Target, a DUF1127 domain-containing protein from Rhodobacterales: MAQVINFPSATTTSGFGHGLFSAIARAVADYRLFLRTLTELRALNDRELRDLGISRYSIREIAYDSVYGR

Starting binder, a nanobody (VHH): QVQLQESGGGLEQAGDSLRLSCAASGLTGDVLLMGWFRQAPGKEREFVAYILGERGSTYYTNSVKGRFTISRDNAKNTVYLQMNSLKPEDTAVYYCARRDYGSVPNPDGNNFYWGQGTQVTVSS

A model of the two together, with the target as the first chain:
């Protein structure tokens, strides 16, 4: 499925593409948040991960679920 | 300076409920993790419940699932722990803990800010 991205002028964005622009912005923000969360959890030492009940092998899954989960 | 202030601890009977609050001040960053840990006399500190990430995924230790509920009020920089169906085994000092994205590691090898703790005692 092809996606077309429009860059409307600031003066006309309120009536066209607002919902699509917002959805794309949220998807980008979510992905960036996932990467930040992943980086932060990987920076924790083994003692800290154990204290949180987190396996180092589960960090990517946990970071993903923290952003994209229910 | 970062300050975490716990409140709501006390003495309860088994089966009763108690609500803990933890207010953060001096912090303006995005929270990575905030929640509750506890340490019973003669035991190691263990996590109880925490909220992870900006979207607020919740995690609970097995012994409190279904009885405790963690929640937060972002406008007040406050996290709450609703403790229902209390048991004597829940007796401990409860500590609030928080880590922000991009925080500097704690020199003591712990990457979290900690409150002073609040005592919860549950008598049988």
């Amino acid at each position: 499925m092809a996606q077309v991205i429009n860059f409307p002028s600031a003066t006309t964005t309120s009536g066209f593409g607002h919902g699509l622009f917002s959805a794309i912005a949220r998807a980008v923000a979510d992905y960036r948040l996932f990467l930040r969360t992943l980086t932060e959890l990987r920076a924790l030492n083994d003692r800290e991960l154990r204290d949180l009940g987190i396996s180092r092998y589960s960090i990517r899954e946990i970071a993903y679920d923290s952003v994209y989960g229910r | 300076q970062v300050q975490l202030q716990e409140s709501g601890g006390g003495l309860e009977q088994a089966g009763d409920s108690l609500r803990l609050s933890c207010a953060a001040s001096g912090l303006t960053g995005d929270v990575l993790l905030m929640g509750w840990f506890r340490q019973a006399p003669g035991k190691e500190r263990e996590f109880v419940a925490y909220i992870l990430g900006e979207r607020g995924s919740t995690y609970y230790t097995n012994s409190v699932k279904g009885r405790f509920t963690i929640s937060r009020d972002n406008a007040k920089n406050t996290v709450y722990l609703q403790m229902n169906s209390l048991k004597p085994e829940d007796t401990a000092v409860y500590y609030c803990a928080r880590r922000d994205y991009g925080s500097v590691p704690n020199p003591d090898g712990n990457n979290f800010y900690w409150g002073q703790g609040t005592q919860v005692t549950v008598s049988s």

The site comprises the target's helical residues D30, L33, R36, T37, E40, L41, E48, D51, L52, I62, D65, S66 and V67, and its loop residues L44, G53 and I54. Numbering runs sequentially along each chain, without an antibody scheme.

All structures and effects here come from computation, not from experiment. Each variant is made from and compared with the reference, the best design so far, and mutations are always in the binder.

## Variant 1

Problem: Does R55H, in CDR2, affect how the binder binds the target?

Solution: It doesn't appear to in the model, so the starting design remains the reference. Binder R55 forms a salt bridge with target D30 and rests against target V67. Histidine gives up the bridge but contacts target L33 and V67 and hydrogen-bonds to the latter's backbone, perhaps an even trade.

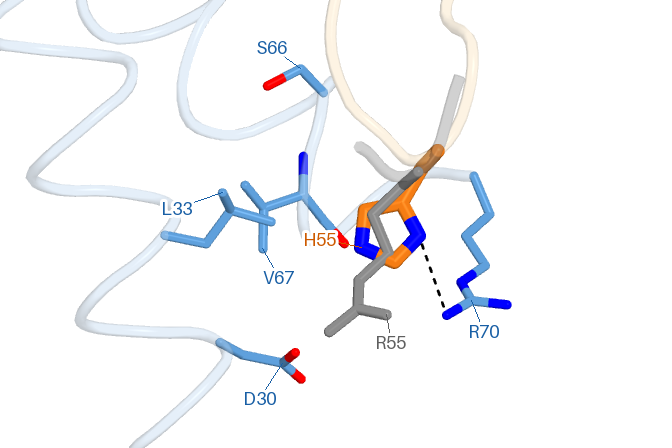
R55H near target D30, L33 and V67, with the old side chain gray, the new one orange and target residues blue. Each close-up shows one of several predicted models, with close polar atoms joined by dashes; some don't hold up in repeat predictions, and the text doesn't count them.

## Variant 2

Problem: Gain, loss or no change from D30T, R55M and R99E?

Solution: A large predicted loss. In the reference, binder D30 (CDR1), R55 and R99 (CDR3) form salt bridges with target R36, D30 and E40, respectively. The variant has no reliable modelled placement. Removing these charge pairs and setting a glutamate near target E40 are plausible causes.

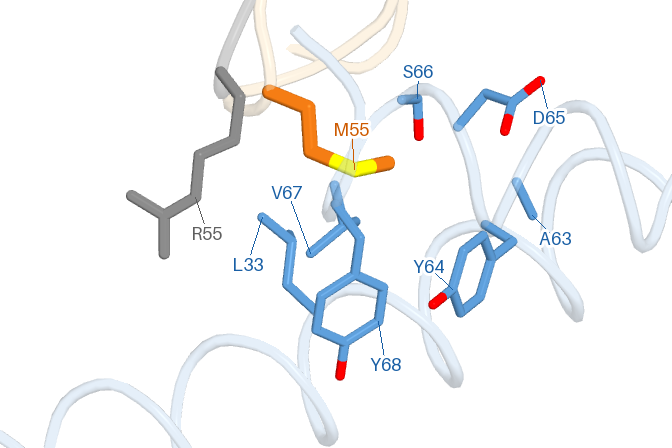
R55M overlaid on the reference pose, near target L33, S66 and V67.

## Variant 3

Problem: What's the binding outcome of R55K?

Solution: No meaningful shift is predicted. Lysine retains arginine's salt bridge with target D30 and its contact with target V67. An added hydrogen bond to that valine's backbone brings no evident benefit.

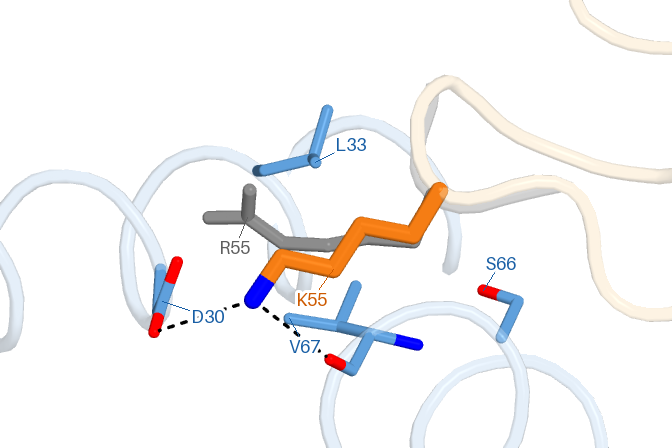
R55K beside target D30, L33, S66 and V67.

## Variant 4

Problem: Does R55Y affect binding?

Solution: It seems to: predicted binding improves, and this variant becomes the reference. Tyrosine replaces the salt bridge to target D30 with a hydrogen bond and lies against target D30, L33 and V67. A broad ring with a polar tip probably suits this partly hydrophobic, partly acidic patch better than a flexible, charged chain does.

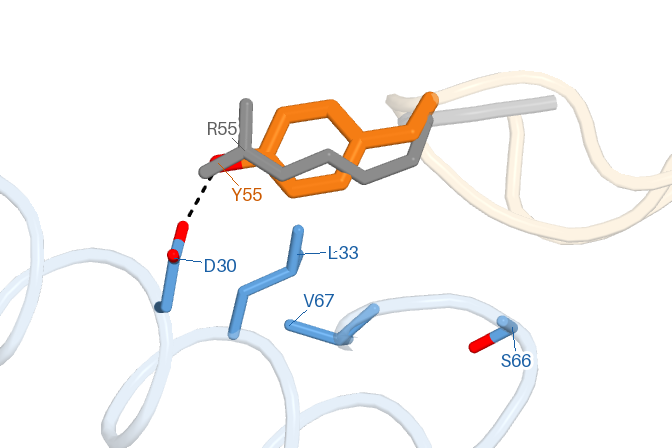
R55Y beside target D30, L33, S66 and V67.

## Variant 5

Problem: Gain, loss or no change from L33M in CDR1 with G102W and P107H in CDR3?

Solution: A large computed loss. Binder residue 33 still touches target L52, binder residue 102 keeps its backbone hydrogen bond to target E40, and binder residue 107 still lacks a steady partner. Elsewhere, binder L52 leaves target L41, and binder N111 loses packing and a hydrogen bond with target E48. These changes do not clearly explain so large a drop.

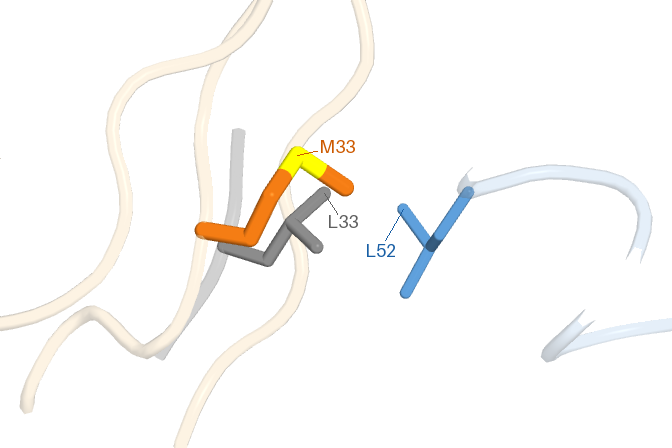
L33M beside target L52.

## Variant 6

Problem: What's the binding outcome of L33W, Y55N, Y59W and N111Y?

Solution: A large predicted reduction, with no dependable pose to inspect. In the reference, binder L33 meets target L52, binder N111 hydrogen-bonds to target E48, and binder Y59 in CDR2 grazes target I62, D65 and S66. Larger rings may crowd these places, while Y55N removes a ring already found useful.

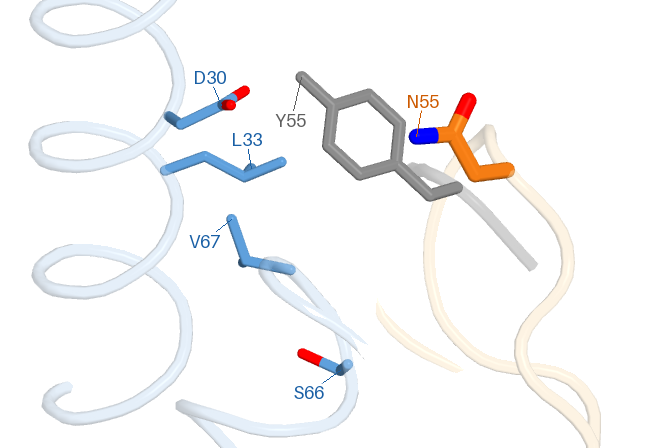
Y55N overlaid on the reference pose, near target D30, L33 and V67.

## Variant 7

Problem: Do D30Y, Y50P and Y59S affect binding?

Solution: They seem to: predicted binding weakens sharply, and the model settles on no clear complex. D30Y removes the charge that pairs with target R36. Binder Y50, in CDR2, normally presses against target L52 and hydrogen-bonds to its backbone. Proline cannot supply that bond and may also distort the binder's strand.

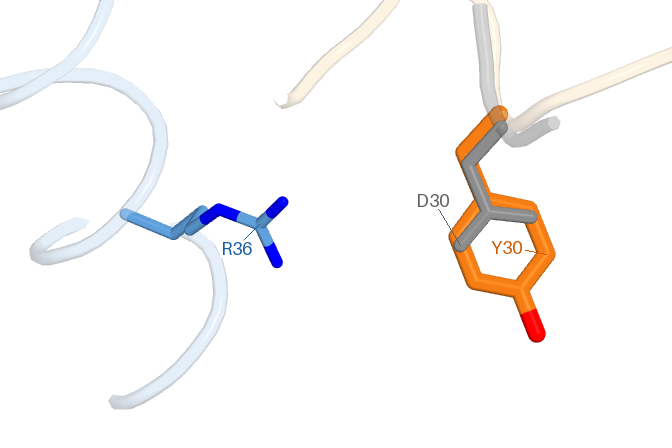
D30Y beside target R36.

## Variant 8

Problem: Gain, loss or no change from S57L in CDR2?

Solution: No real change is predicted, so the reference stays. Serine touches target S66 and hydrogen-bonds to its backbone, whereas leucine lies across target D65 and S66. Binder Y55 also reaches target R70. The added packing may simply offset the lost bond.

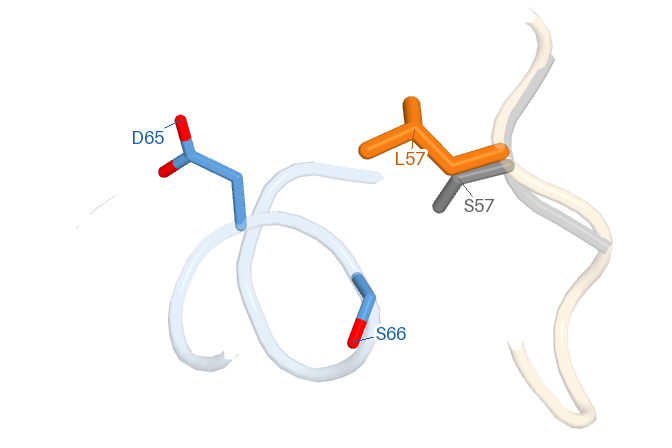
S57L beside target D65 and S66.

## Variant 9

Problem: What's the binding outcome of L52E, Y59W, R99L and N110S?

Solution: A steep reduction in modelled binding, leaving the new contacts uncertain. L52E puts a charge where CDR2 meets hydrophobic target L41, and R99L removes the salt bridge to target E40. Both look more damaging than changes at binder Y59 and N110, which only brush the target, but their effects are not separated.

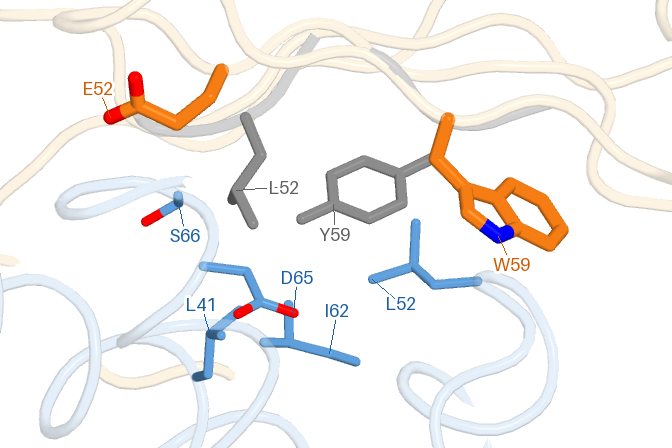
L52E and Y59W overlaid on the reference pose, near target L41, L52, I62 and S66.

## Variant 10

Problem: Does G102H affect binding?

Solution: Not appreciably, by prediction, and the reference is unchanged. The backbone hydrogen bond to target E40 persists, and binder R99 gains a salt bridge with target E48. Binder L52 and N111 lose the same contacts as in variant 5, which suggests that those losses alone do not account for that variant's drop.

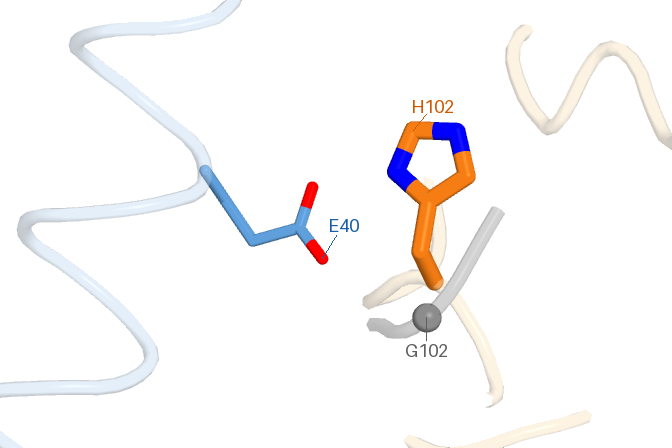
G102H beside target E40.

## Variant 11

Problem: Gain, loss or no change from E54L and T58P in CDR2 together with G102H?

Solution: A predicted gain, and all three mutations enter the reference. Like the glutamate before it, binder L54 contacts target L33, while binder residue 58 has no steady contact before or after. Binder H102 adds packing and a side-chain hydrogen bond to its backbone bond with target E40. Binder R99 switches its salt bridge from target E40 to E48, and binder S57 loses its hold on target S66.

Since G102H alone is neutral, the CDR2 mutations probably contribute, independently or with it. Leucine may be the better match for hydrophobic target L33, and proline may stiffen the backbone.

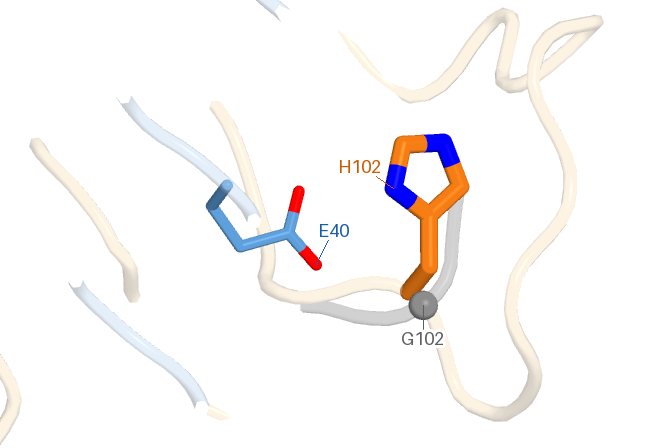
G102H beside target E40.

## Variant 12

Problem: What's the binding outcome of D30P, L54K, Y59E and Y101F?

Solution: A large computed reduction, without a trustworthy bound arrangement. Binder Y101, in CDR3, lies along target L33, R36, T37 and E40, and phenylalanine lacks the hydroxyl for its hydrogen bond to T37. D30P removes the salt bridge with target R36, while the other mutations place charges near target L33 and I62. Any of these could contribute.

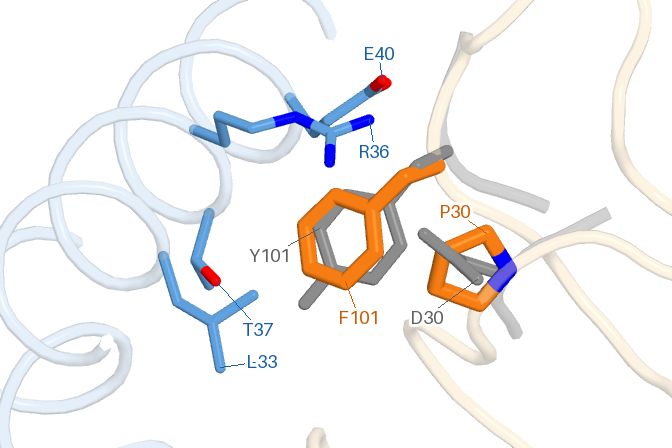
Y101F and D30P near target L33, R36, T37 and E40.

## Variant 13

Problem: Do D30Y, Y50K and L52N affect binding?

Solution: They seem to: predicted binding is far weaker, and the binder cannot be placed with confidence. Target R36 again loses its acidic partner. Binder Y50 and L52 cover target L52 and L41, respectively, and charged or small polar replacements are likely poor partners for those leucines.

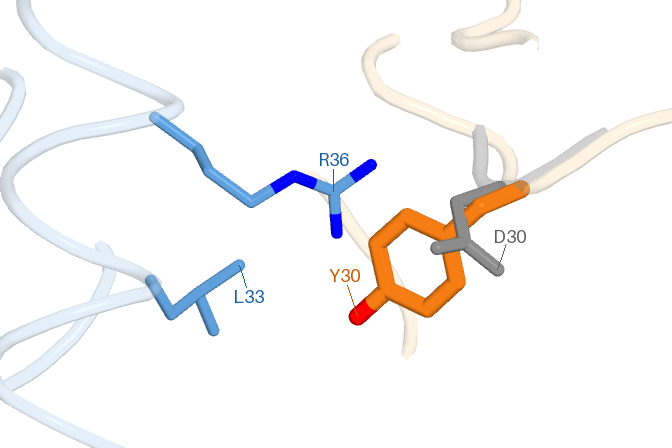
D30Y overlaid on the reference pose, near target L33 and R36.

## Variant 14

Problem: Gain, loss or no change from D30Q, Y50W and L52F?

Solution: A predicted loss. Binder Q30 holds target R36 by a hydrogen bond instead of a salt bridge, and binder W50 preserves tyrosine's contacts with target L52. Binder F52 meets target I54, I62 and S66 in place of L41. Despite some new contacts elsewhere, binder L54 parts from target L33 and binder Y55 from target D30. Staying closer to the original chemistry may explain why the loss is milder than in variant 13.

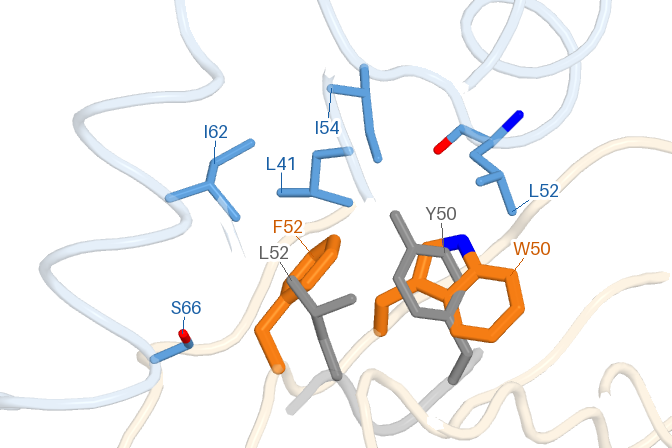
L52F and Y50W near target L41, L52, I54, I62 and S66.

## Variant 15

Problem: What's the binding outcome of S57L, Y59F, V104T and P107D?

Solution: A predicted improvement, and this variant becomes the reference. Where serine and tyrosine only skim the surface, binder L57 now rests on target D65 and S66, and binder F59 on target I62. Binder residues 104 and 107, in CDR3, have no steady contacts in either design.

Closer CDR2 packing is the likeliest explanation, though no mutation can take sole credit. Unlike in variant 8, the serine being replaced has no hydrogen bond to give up.

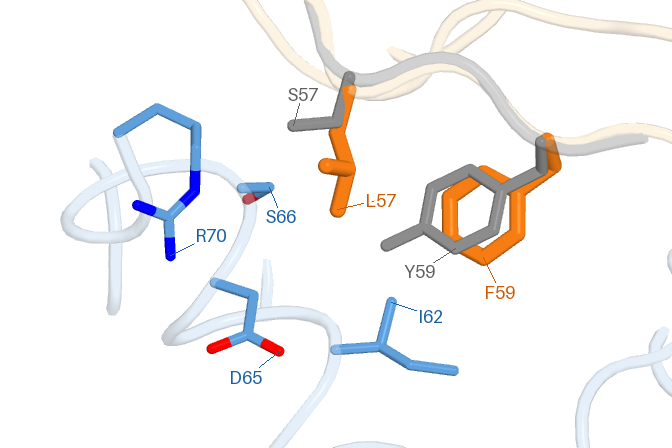
S57L and Y59F near target I62, D65, S66 and R70.

## Variant 16

Problem: Do D30G, Y50F, F59D and R99N affect binding?

Solution: They seem to: computed binding weakens greatly, and no convincing pose emerges. D30G and R99N remove the charges that pair with target R36 and E48. Y50F deletes the hydroxyl that bonds to the backbone of target L52, and F59D sets an acid beside hydrophobic target I62. Each is a plausible cost.

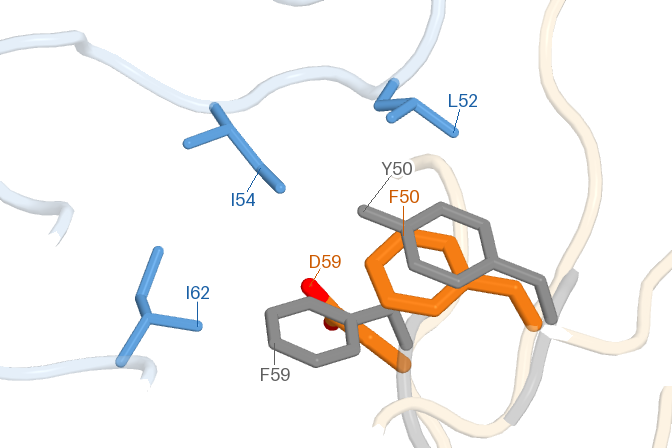
Y50F and F59D overlaid on the reference pose, near target L52, I54 and I62.

## What this target wants

The best design is variant 15, which is predicted to bind far better than the start and has a confidently modelled interface. It carries E54L, R55Y, S57L, T58P, Y59F, G102H, V104T and P107D.

Final sequence: QVQLQESGGGLEQAGDSLRLSCAASGLTGDVLLMGWFRQAPGKEREFVAYILGLYGLPFYTNSVKGRFTISRDNAKNTVYLQMNSLKPEDTAVYYCARRDYHSTPNDDGNNFYWGQGTQVTVSS

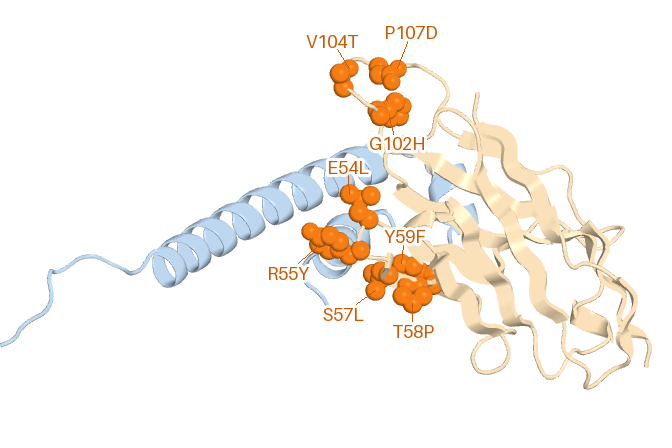
The final complex, with the target pale blue, the binder pale orange and side chains that differ from the start as orange spheres.

The predictions favor a hydrophobic and aromatic CDR2. The clearest case is binder Y55, the only mutation to improve the design on its own, which spans target D30, L33 and V67. Binder L54, L57 and F59 pack against target L33, D65 and S66, and I62, although their support comes from combined mutations.

They also favor keeping a nonpolar core, with binder L33, F47 and Y50 around target L52, binder Y50 bonding to its backbone, and binder L52 against target L41. Around this core, the preferred binder has an acid at 30 for target R36, arginine at 99 for target E40 or E48, and tyrosine at 101 for target T37. Histidine at 102 can engage target E40 but is neutral alone.

The predictions argue against removing the salt bridges at binder 30 and 99, placing charges against the target's leucines and isoleucines, or enlarging several interface residues at once. Every variant that alters binder D30, L33, Y50, L52, R99 or Y101 fares worse, but always with other mutations present, so the importance of each remains an inference.